# Exploring an antibody interface with a DUF4367 domain protein

The target was a DUF4367 domain-containing protein from Qingrenia yutianensis, and the sequence used may represent just one of its domains. The site spanned several strands and their neighbouring loops, mixing aromatic and aliphatic side chains with charged ones.

Target sequence: MQIPNPLVEYKTVDEAKNTLSFDAPVPTFVPDGYKIDYVGTIAGETLQIFYKNGKNEIVFRAAKGSDDISGDYNVYKNTKTVSVNGTDAKYRENVETSGAVWTKDGLTFSVYADTVISEKDASDIIASVK

The binder was an antibody Fv with a heavy chain (HC) and a light chain (LC), each numbered sequentially rather than by an antibody scheme.

Starting design: VH: EVQLQQSGPVLVKPGASVKISCKASGYTSNGDDMHWVRQSNGKSLEWIGRIRYRPQQISYKHNFKDKASLTVDKSSSTAYMELHSLTSEDSAVYYCARDTWEYWGQGTTLTVSS VL: QAVVTQESALTTSPGETVTLTCRSSTGAVNLNTRLNWVQEKPDHLFTGLIAGFFLKHPGVPARFSGSLIGDKAALTITGAQTEDEAIYFCALPLLFNLVFGGGTKLTVL

Folding the sequences together gives this model.
């Protein structure tokens, strides 16, 4: 018996959101040059959006609950708490990867880049999740 | 029976580029991802990247973004990896493998001699 | 970054049960990061054995089984045979990466 692939792709963000048991807020800002490359769900529970700029990627995830759903298990040199509109986010970076996790209104979120994006860009993405 | 047939061994000088092919046959394809990995002499496997077949989506390990370019030719069921600006440190056996790792190509030996 | 650790070498005998393990100090070996097992036999013959900790690929002998116990993925060979002498890798898909363990050289004497 094969393990079912938990990843399901959709053509649009709205189509993906409509499959979830909650209303998933999504980013309305990404850094210049990034555009949606992939939209889907993980196990019918987590919204996942990939943005691409050349070979660089940003991935956003949203789900119910308060657990870290980022899939990030890297070791980081720099970590800090950043406050965005009264919500604390845990920001992390090393020489290859950067991102943040946060919770709000019973939902958990992550945004990660496979490059070092600025803390300001990370904060702007977080502030734009609506 | 699924087979992944890679192009033959390559000997090149530093600074060159090379394109390695991986042709699928016996294919019951569901449009699965194709991974590319390498194994240097006596070392562990390194993941280079993955190319998703439908829709085409490409992801690279960070240190291979400037080294590798992945493409696919759907009409010939062939995946390609181009390697750029080669140095002796790129000498290795390079493999293609299907997403679930069940099927691997036979490997392509790349030698970059100074 | 994430380190995936395997035994470097194990020795067993025909008919014995042997277990190979794979873990990460960052906690990456868990049900959410679906780990795979791959076998390398002489002359670079690679074959996938186990997908997502548990599921054997078609044609993999019944003596191979996969499990996850705590923070360790395990590959168990119940009744090892001489043809099981090989190098075994775990492969761990992560965010923006896929990490192989260093490989376990299994000797069957």
């Amino acid at each position: 018996m094969q393990i079912p692939n938990p990843l399901v792709e959709y053509k649009t963000v709205d189509e993906a959101k409509n499959t979830l048991s909650f209303d998933a807020p999504v980013p309305t800002f990404v850094p210049d040059g990034y555009k949606i490359d992939y939209v889907g769900t993980i196990a019918g529970e987590t919204l996942q959006i990939f943005y691409k700029n050349g070979k660089n990627e940003i991935v956003f995830r949203a789900a119910k609950g308060s657990d870290d759903i980022s899939g990030d298990y890297n070791v980081y040199k720099n970590t800090k708490t950043v406050s965005v509109n009264g919500t604390d986010a845990k920001y992390r970076e090393n020489v290859e990867t950067s991102g943040a996790v946060w919770t709000k209104d019973g939902l958990t979120f992550s945004v990660y880049a496979d490059t070092v994006i600025s803390e300001k860009d990370a904060s702007d993405i977080i502030a734009s999740v609506k | 029976e699924v087979q992944l047939q890679q192009s033959g061994p390559v000997l090149v000088k530093p600074g060159a580029s090379v394109k390695i092919s991986c042709k699928a046959s016996g294919y019951t394809s569901n449009g699965d991802d194709m991974h590319w990995v390498r194994q240097s002499n006596g070392k562990s496997l390194e993941w280079i990247g993955r190319i998703r077949y439908r829709p085409q989506q490409i992801s690279y390990k960070h240190n291979f973004k400037d080294k590798a370019s992945l493409t696919v030719d759907k009409s010939s069921s062939t995946a390609y990896m181009e390697l750029h600006s080669l140095t002796s440190e790129d000498s290795a056996v390079y493999y293609c493998a299907r997403d679930t790792w069940e099927y691997w190509g036979q490997g392509t030996t790349l030698t970059v001699s100074s | 970054q994430a380190v995936v650790t395997q035994e470097s070498a194990l020795t067993t005998s025909p008919g014995e049960t042997v277990t190979l393990t794979c873990r990460s100090s960052t906690g990456a070996v868990n049900l959410n990061t679906r780990l795979n097992w791959v076998q390398e036999k002489p002359d670079h013959l690679f074959t996938g054995l186990i997908a997502g900790f548990f599921l054997k690929h078609p044609g993999v002998p019944a003596r191979f089984s996969g499990s996850l116990i705590g923070d360790k993925a395990a590959l168990t060979i119940t009744g090892a045979q001489t043809e099981d002498e090989a190098i075994y890798f775990c492969a761990l898909p992560l965010l923006f990466n896929l990490v192989f363990g260093g490989g376990t050289k299994l000797t069957v004497l």

All structures and outcomes here came from comparing computer predictions of the complex, and none was measured.

In the starting model, LC L95 and F96 in CDR-L3 lay against the surface around target V59 and Y112, while CDR-L1 gathered around target Y73. CDR-H2 and the adjoining HC framework made largely polar contacts with target K52, K55, N56, E57 and D114. A script made each candidate by changing the incumbent, the best design up to that point.

## 1. HC I58→L + LC G27→P

HC I58→L + LC G27→P ranked far worse than the starting design, which remained the incumbent. HC position 58, in CDR-H2, hydrogen-bonded to target K52 through its backbone, and leucine kept that bond. In CDR-L1, proline rested against target Y73, which glycine had only grazed, and LC L95 gained a backbone hydrogen bond with target G71. These contacts did not explain the drop.

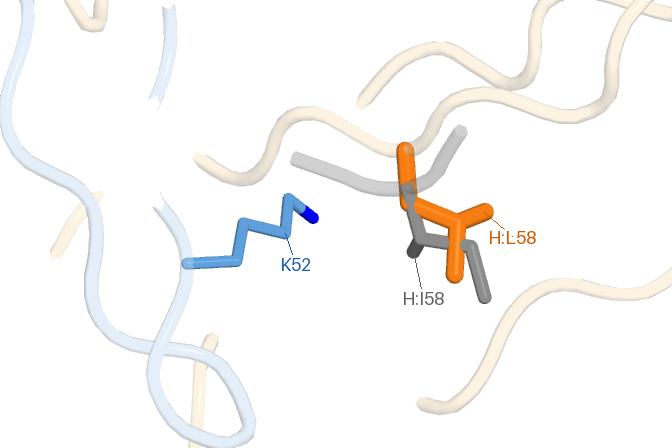
HC I58→L beside target K52, with the old side chain in gray, the new one in orange and the target in blue. Here and below, any dashes link polar atoms that lie close in one sampled model; the discussion ignores those that don't recur across predictions.

## 2. HC Q57→H + HC I58→S

With HC Q57→H + HC I58→S, both in CDR-H2, the candidate ranked better and became the incumbent. Glutamine had only skirted target D37, Y38, F50 and E57, whereas histidine lay against D37 and hydrogen-bonded to it. Serine preserved the backbone bond to target K52. Elsewhere, HC H62 lost its bond to the target D114 backbone, and LC L94 eased away from target Y73.

A ring that can donate a hydrogen bond plausibly suited this acidic, aromatic patch, although histidine's effect could not be separated from serine's.

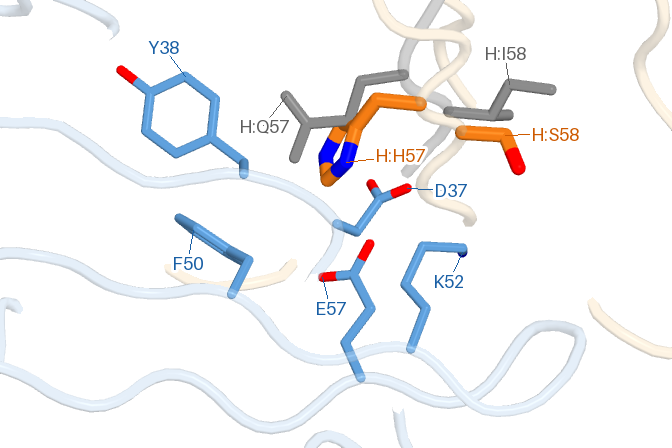
HC Q57→H + HC I58→S with target D37, Y38, F50, K52 and E57.

## 3. LC T33→S + LC L94→G

The pair LC T33→S + LC L94→G ranked worse and was dropped. Serine in CDR-L1 still met target Y73, and glycine in CDR-L3 lay at the fringe of target G71 and Y73. LC L95 gained a backbone bond with G71, while LC L55 replaced LC F54 against target I3. The contacts offered no clear cause, though smaller side chains and a more flexible backbone may have loosened the loops around Y73.

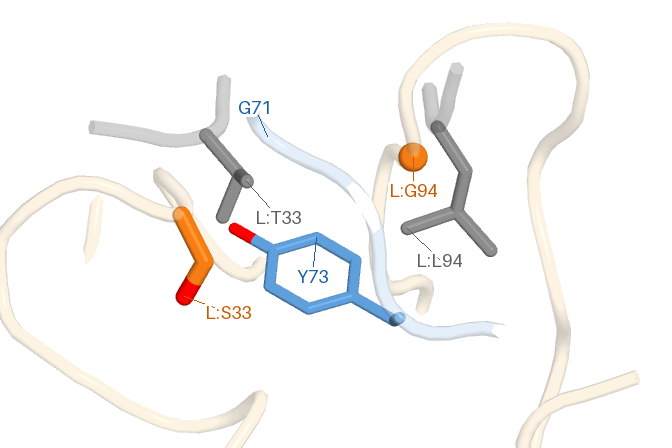
LC T33→S + LC L94→G near target G71 and Y73.

## 4. HC S58→Q + LC A28→M

Combining HC S58→Q + LC A28→M gave a candidate that ranked far worse than the incumbent. Glutamine retained the backbone bond to target K52. In CDR-L1, alanine had sat against target Y73, but methionine hardly engaged it, and LC T26 and L94 met the tyrosine instead. The longer side chain may have fitted poorly there, although this modest rearrangement did not fully account for so large a fall.

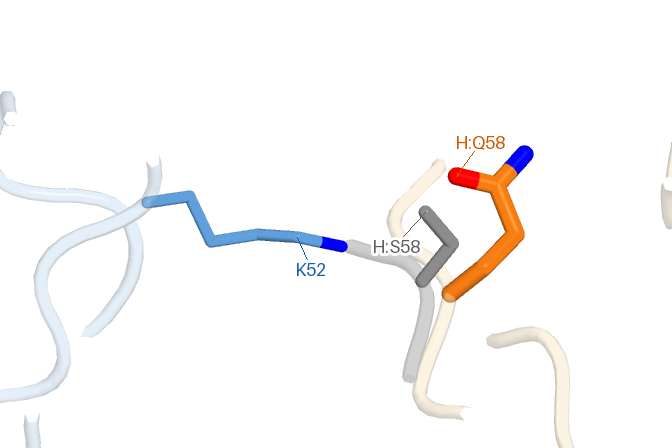
HC S58→Q beside target K52.

## 5. LC L95→P + LC F96→R

LC L95→P + LC F96→R ranked far worse, leaving the incumbent in place. In CDR-L3, leucine had contacted target G71, D72 and Y112, and phenylalanine had nestled among target V59, T97, Y112, A113 and D114. The candidate could not be placed reliably, so its contacts were unknown. Proline restricts the backbone and arginine is costly to bury, and either could have upset this largely nonpolar fit.

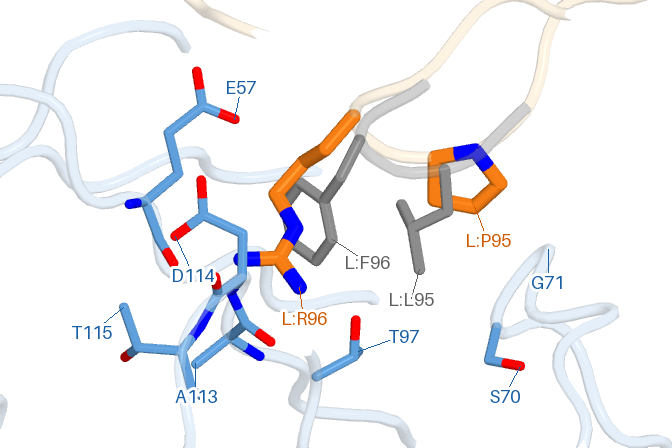
LC L95→P + LC F96→R laid onto the earlier design's pose, near target E57, G71, T97, A113 and D114.

## 6. LC L95→F + LC F96→S

At the same positions, LC L95→F + LC F96→S ranked far worse and was discarded. The new phenylalanine reached target V59, R61, S70 and Y112, but serine only brushed target E57 and Y112. The binder shifted, bringing LC T26 against target V75 and exchanging LC F54 for L55 at target I3. An aromatic ring at position 95 apparently could not stand in for the original leucine and phenylalanine pair.

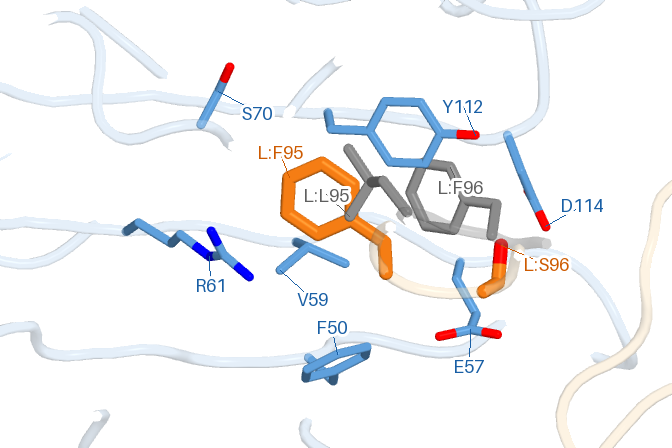
LC L95→F + LC F96→S among target E57, V59, R61, S70 and Y112.

## 7. HC S58→T + LC F96→Y

The candidate carrying HC S58→T + LC F96→Y ranked far worse, and the incumbent stayed. No dependable arrangement emerged to show what became of the HC backbone bond to target K52 or the LC ring's contacts around target V59 and Y112. Tyrosine adds only a hydroxyl, but that group needs room and a hydrogen-bond partner, which this spot may have lacked. Threonine's branching could also have contributed.

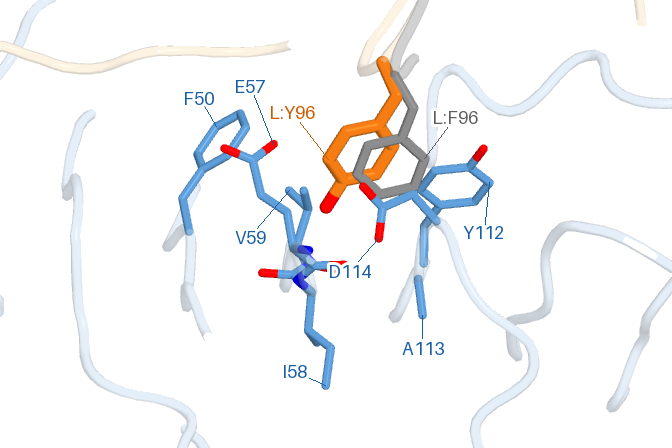
LC F96→Y with target F50, E57, V59, Y112, A113 and D114.

## 8. LC N30→L + LC F54→Y

LC N30→L + LC F54→Y ranked worse and was not carried forward. The CDR-L1 asparagine had hydrogen-bonded to target Y73, which a leucine side chain cannot do. The CDR-L2 phenylalanine had leaned on target M1 and I3. Neither replacement held a consistent contact with the target, so either loss might have mattered.

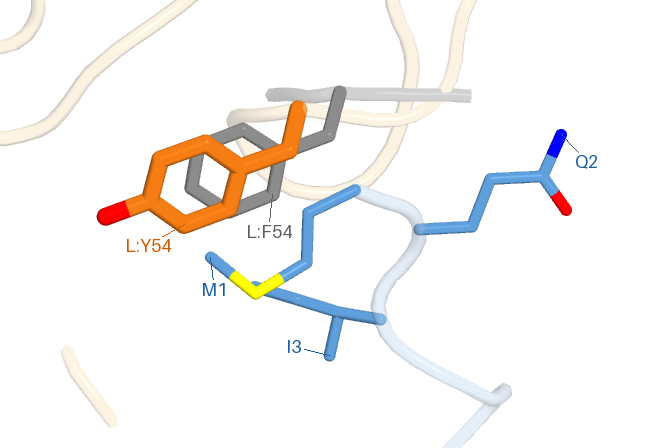
LC F54→Y near target M1, Q2 and I3.

## 9. LC L94→I + LC L95→Q

After LC L94→I + LC L95→Q, the design ranked far worse and was set aside. In the incumbent, LC L94 made only glancing contact with target Y73, while LC L95 fitted against target G71, D72 and Y112. The new complex was too uncertain to interpret. Polar glutamine may have been a poor substitute for leucine, and keeping LC F96 was evidently not enough to sustain the modelled interface.

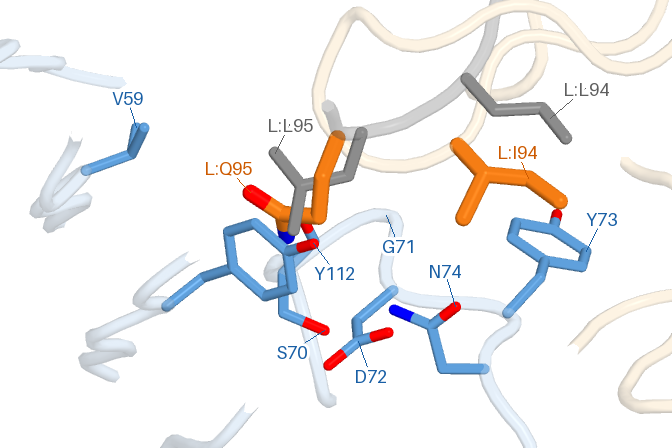
LC L94→I + LC L95→Q with target V59, G71, D72, Y73 and Y112.

## 10. LC F54→G + LC F96→Y

Against the same incumbent, LC F54→G + LC F96→Y ranked far worse. Glycine removed the CDR-L2 ring that had met target M1 and I3, and tyrosine added a hydroxyl to the CDR-L3 ring that had met target V59 and Y112. The prediction settled on no trustworthy placement. Together with candidate 7, this cast suspicion on the tyrosine, though it was never tested alone.

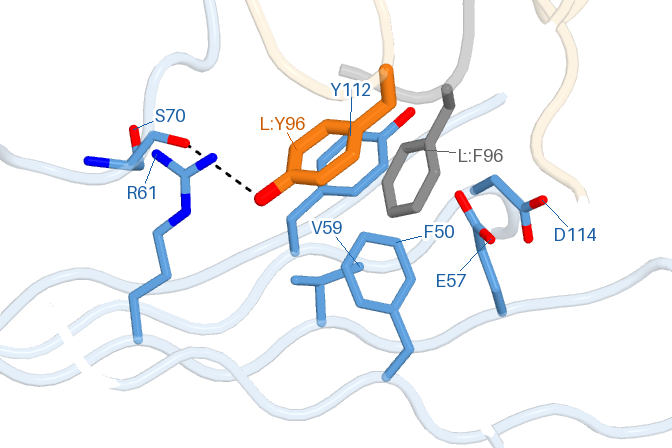
LC F96→Y amid target F50, E57, V59, R61 and Y112.

## 11. LC A28→V + LC F96→V

LC A28→V + LC F96→V ranked far worse, so neither change was kept. Valine at LC 96 touched target F50 but gave up phenylalanine's contacts with target V59, T97, Y112, A113 and D114. Valine at LC 28 scarcely met target Y73, and LC N30 lost its hydrogen bond to that residue. Shape seemed to matter beyond hydrophobicity, with valine perhaps too short at 96 and too bulky at 28.

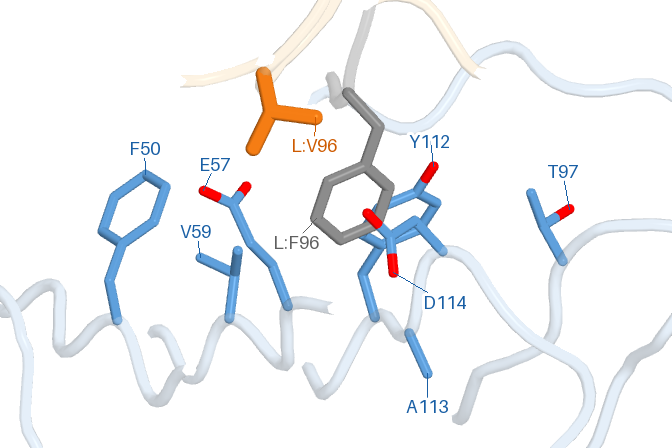
LC F96→V with target F50, V59, T97, Y112, A113 and D114.

## 12. LC L95→D + LC F96→E

Introducing LC L95→D + LC F96→E left the candidate ranked far worse than the incumbent, with no reliable model of the complex. The original side chains had covered target V59 and Y112, close to the acidic target residues D72 and D114. Carboxylates there would probably have paid for shedding water and faced repulsion as well.

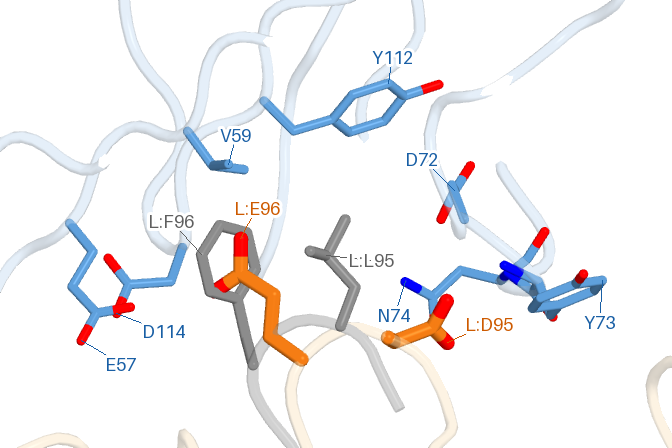
LC L95→D + LC F96→E laid onto the earlier design's pose, near target E57, V59, D72, Y112 and D114.

## 13. HC P55→S + HC T100→F

HC P55→S + HC T100→F ranked better, and both changes entered the incumbent. In CDR-H3, threonine had made no lasting target contact, whereas phenylalanine reached target I3 and N5. Serine in CDR-H2 stayed at the margin of target E9 and also skimmed D37 and Y38. HC R54 settled against E9, and HC H57 gained contact with target K52 and a hydrogen bond to target E57, while LC F54 let go of I3.

The large ring plausibly helped by covering the target's N-terminal segment, but replacing proline may also have let CDR-H2 fit more closely.

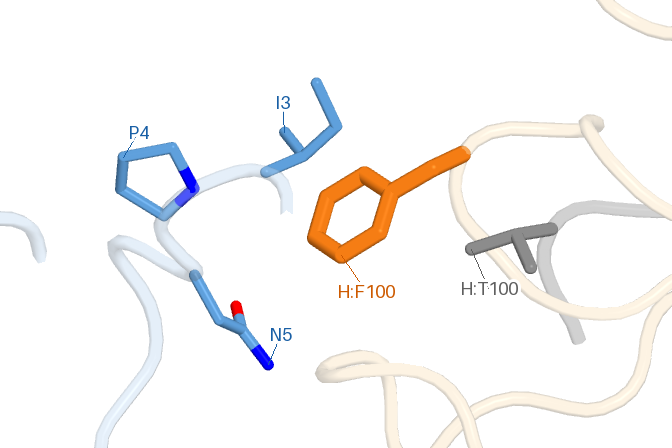
HC T100→F beside target I3, P4 and N5.

## 14. HC S55→R + LC L94→G

The combination HC S55→R + LC L94→G ranked worse than the new incumbent and was dropped. Arginine formed a salt bridge with target E9, which serine had only grazed. LC L94 had by now returned to target Y73; glycine replaced that contact with a backbone hydrogen bond, and LC A2 and L92 also engaged the tyrosine.

However, HC R54 lost its contact with E9, and HC H57 came away from target Y38 and F50. These losses, or glycine's flexibility, may have outweighed the new bonds.

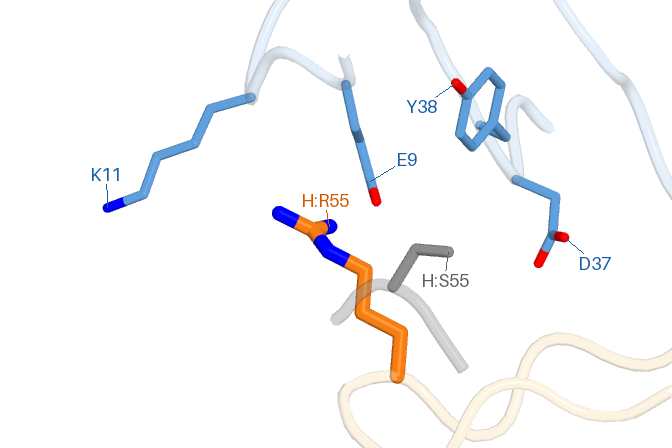
HC S55→R with target E9, K11, D37 and Y38.

## 15. HC D33→F + HC D99→Q

With HC D33→F + HC D99→Q, the candidate ranked better and took over as incumbent. Neither aspartate had made a stable target contact. Glutamine in CDR-H3 now hydrogen-bonded to target N5, as did the unchanged HC D32, while phenylalanine in CDR-H1 lightly touched target L7. Glutamine's longer reach and its ability to both donate and accept hydrogen bonds probably suited the asparagine. Removing negative charge near the interface may also have helped, so neither change could take sole credit.

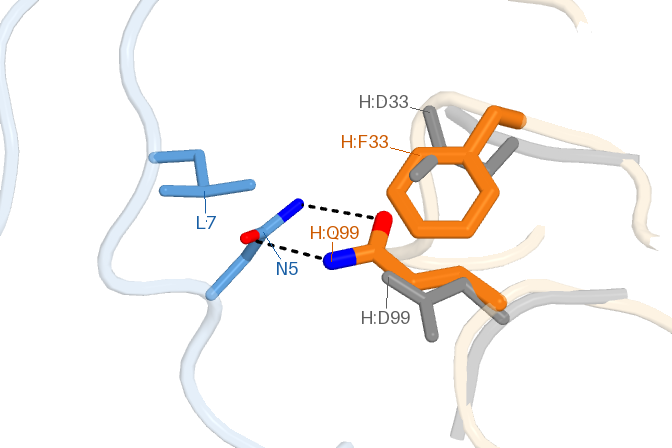
HC D33→F + HC D99→Q near target N5 and L7.

## 16. HC N30→T + HC S55→D

HC N30→T + HC S55→D ranked far worse, and the incumbent stood. By this stage, HC N30 in CDR-H1 lay against target Q2 and hydrogen-bonded with target I3 and N5, while HC S55 bonded to target E9 through both backbone and side chain. Both replacements disengaged. HC D32 also lost its bond to N5, and HC R52 and R54 lost their packing against target Y38 and E9, respectively.

New salt bridges from those arginines to E9, and a bond from HC H57 to target D37, apparently did not compensate. Aspartate may have been repelled by E9, and branched threonine may have lacked asparagine's geometry.

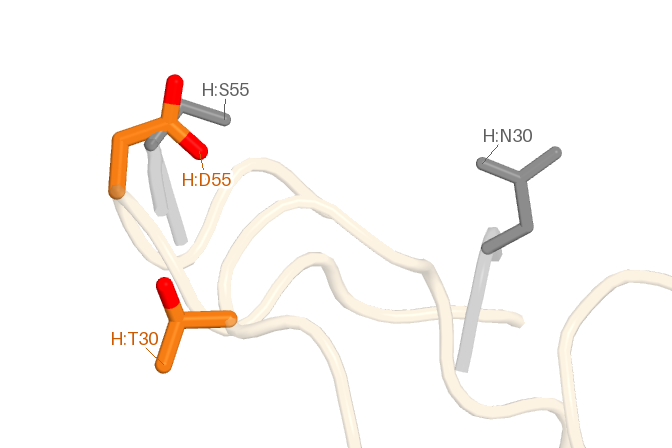
HC N30→T + HC S55→D with the old binder laid onto the new pose and no target residue close enough to be drawn.

## The resulting design

Candidate 15 was the best overall and ranked far better than the start, with a confidently predicted interface. It carried HC D33→F + P55→S + Q57→H + I58→S + D99→Q + T100→F and an unchanged LC.

Final design: VH: EVQLQQSGPVLVKPGASVKISCKASGYTSNGDFMHWVRQSNGKSLEWIGRIRYRSQHSSYKHNFKDKASLTVDKSSSTAYMELHSLTSEDSAVYYCARQFWEYWGQGTTLTVSS VL: QAVVTQESALTTSPGETVTLTCRSSTGAVNLNTRLNWVQEKPDHLFTGLIAGFFLKHPGVPARFSGSLIGDKAALTITGAQTEDEAIYFCALPLLFNLVFGGGTKLTVL

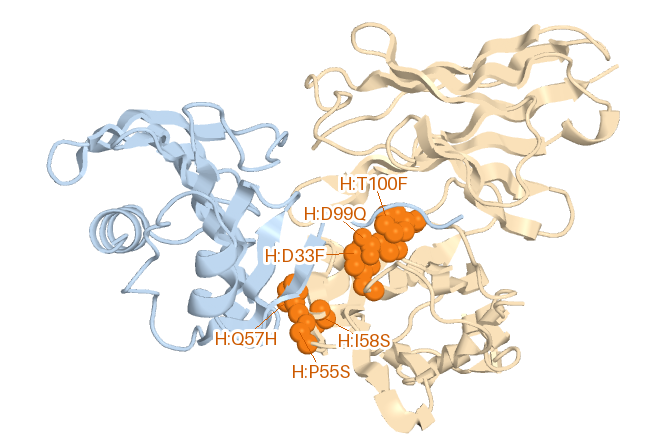
The whole final complex, with the target in pale blue, the binder in pale orange and side chains that differ from the start as orange spheres.

## What the predictions favored

Because changes came in pairs, preferences at single positions remained inferences. In the LC, the predictions favored leucine at 95 and phenylalanine at 96 against the surface around target V59 and Y112. Around target Y73, they favored keeping the small LC A28, the hydrogen-bonding LC N30 and the side chains of LC T33 and L94.

In the HC, the preferred design met target I3 and N5 with an aromatic ring at 100, amides at 30 and 99, and D32 as a further hydrogen-bond partner. It placed a small hydroxyl side chain at HC 55 beside target E9, and histidine at HC 57 among target D37, Y38, F50 and E57. HC S58, S59 and framework residues such as K65 maintained the polar contacts with target K52, K55, E57 and D114.

The predictions disfavored candidates with charged, polar or reshaped side chains at LC 95 and 96, extra bulk at LC 28, glycine at LC 94, or either charge at HC 55, even when new salt bridges appeared. They favored preserving the hydrophobic CDR-L3 contact while extending the HC's reach along the target's N-terminal segment.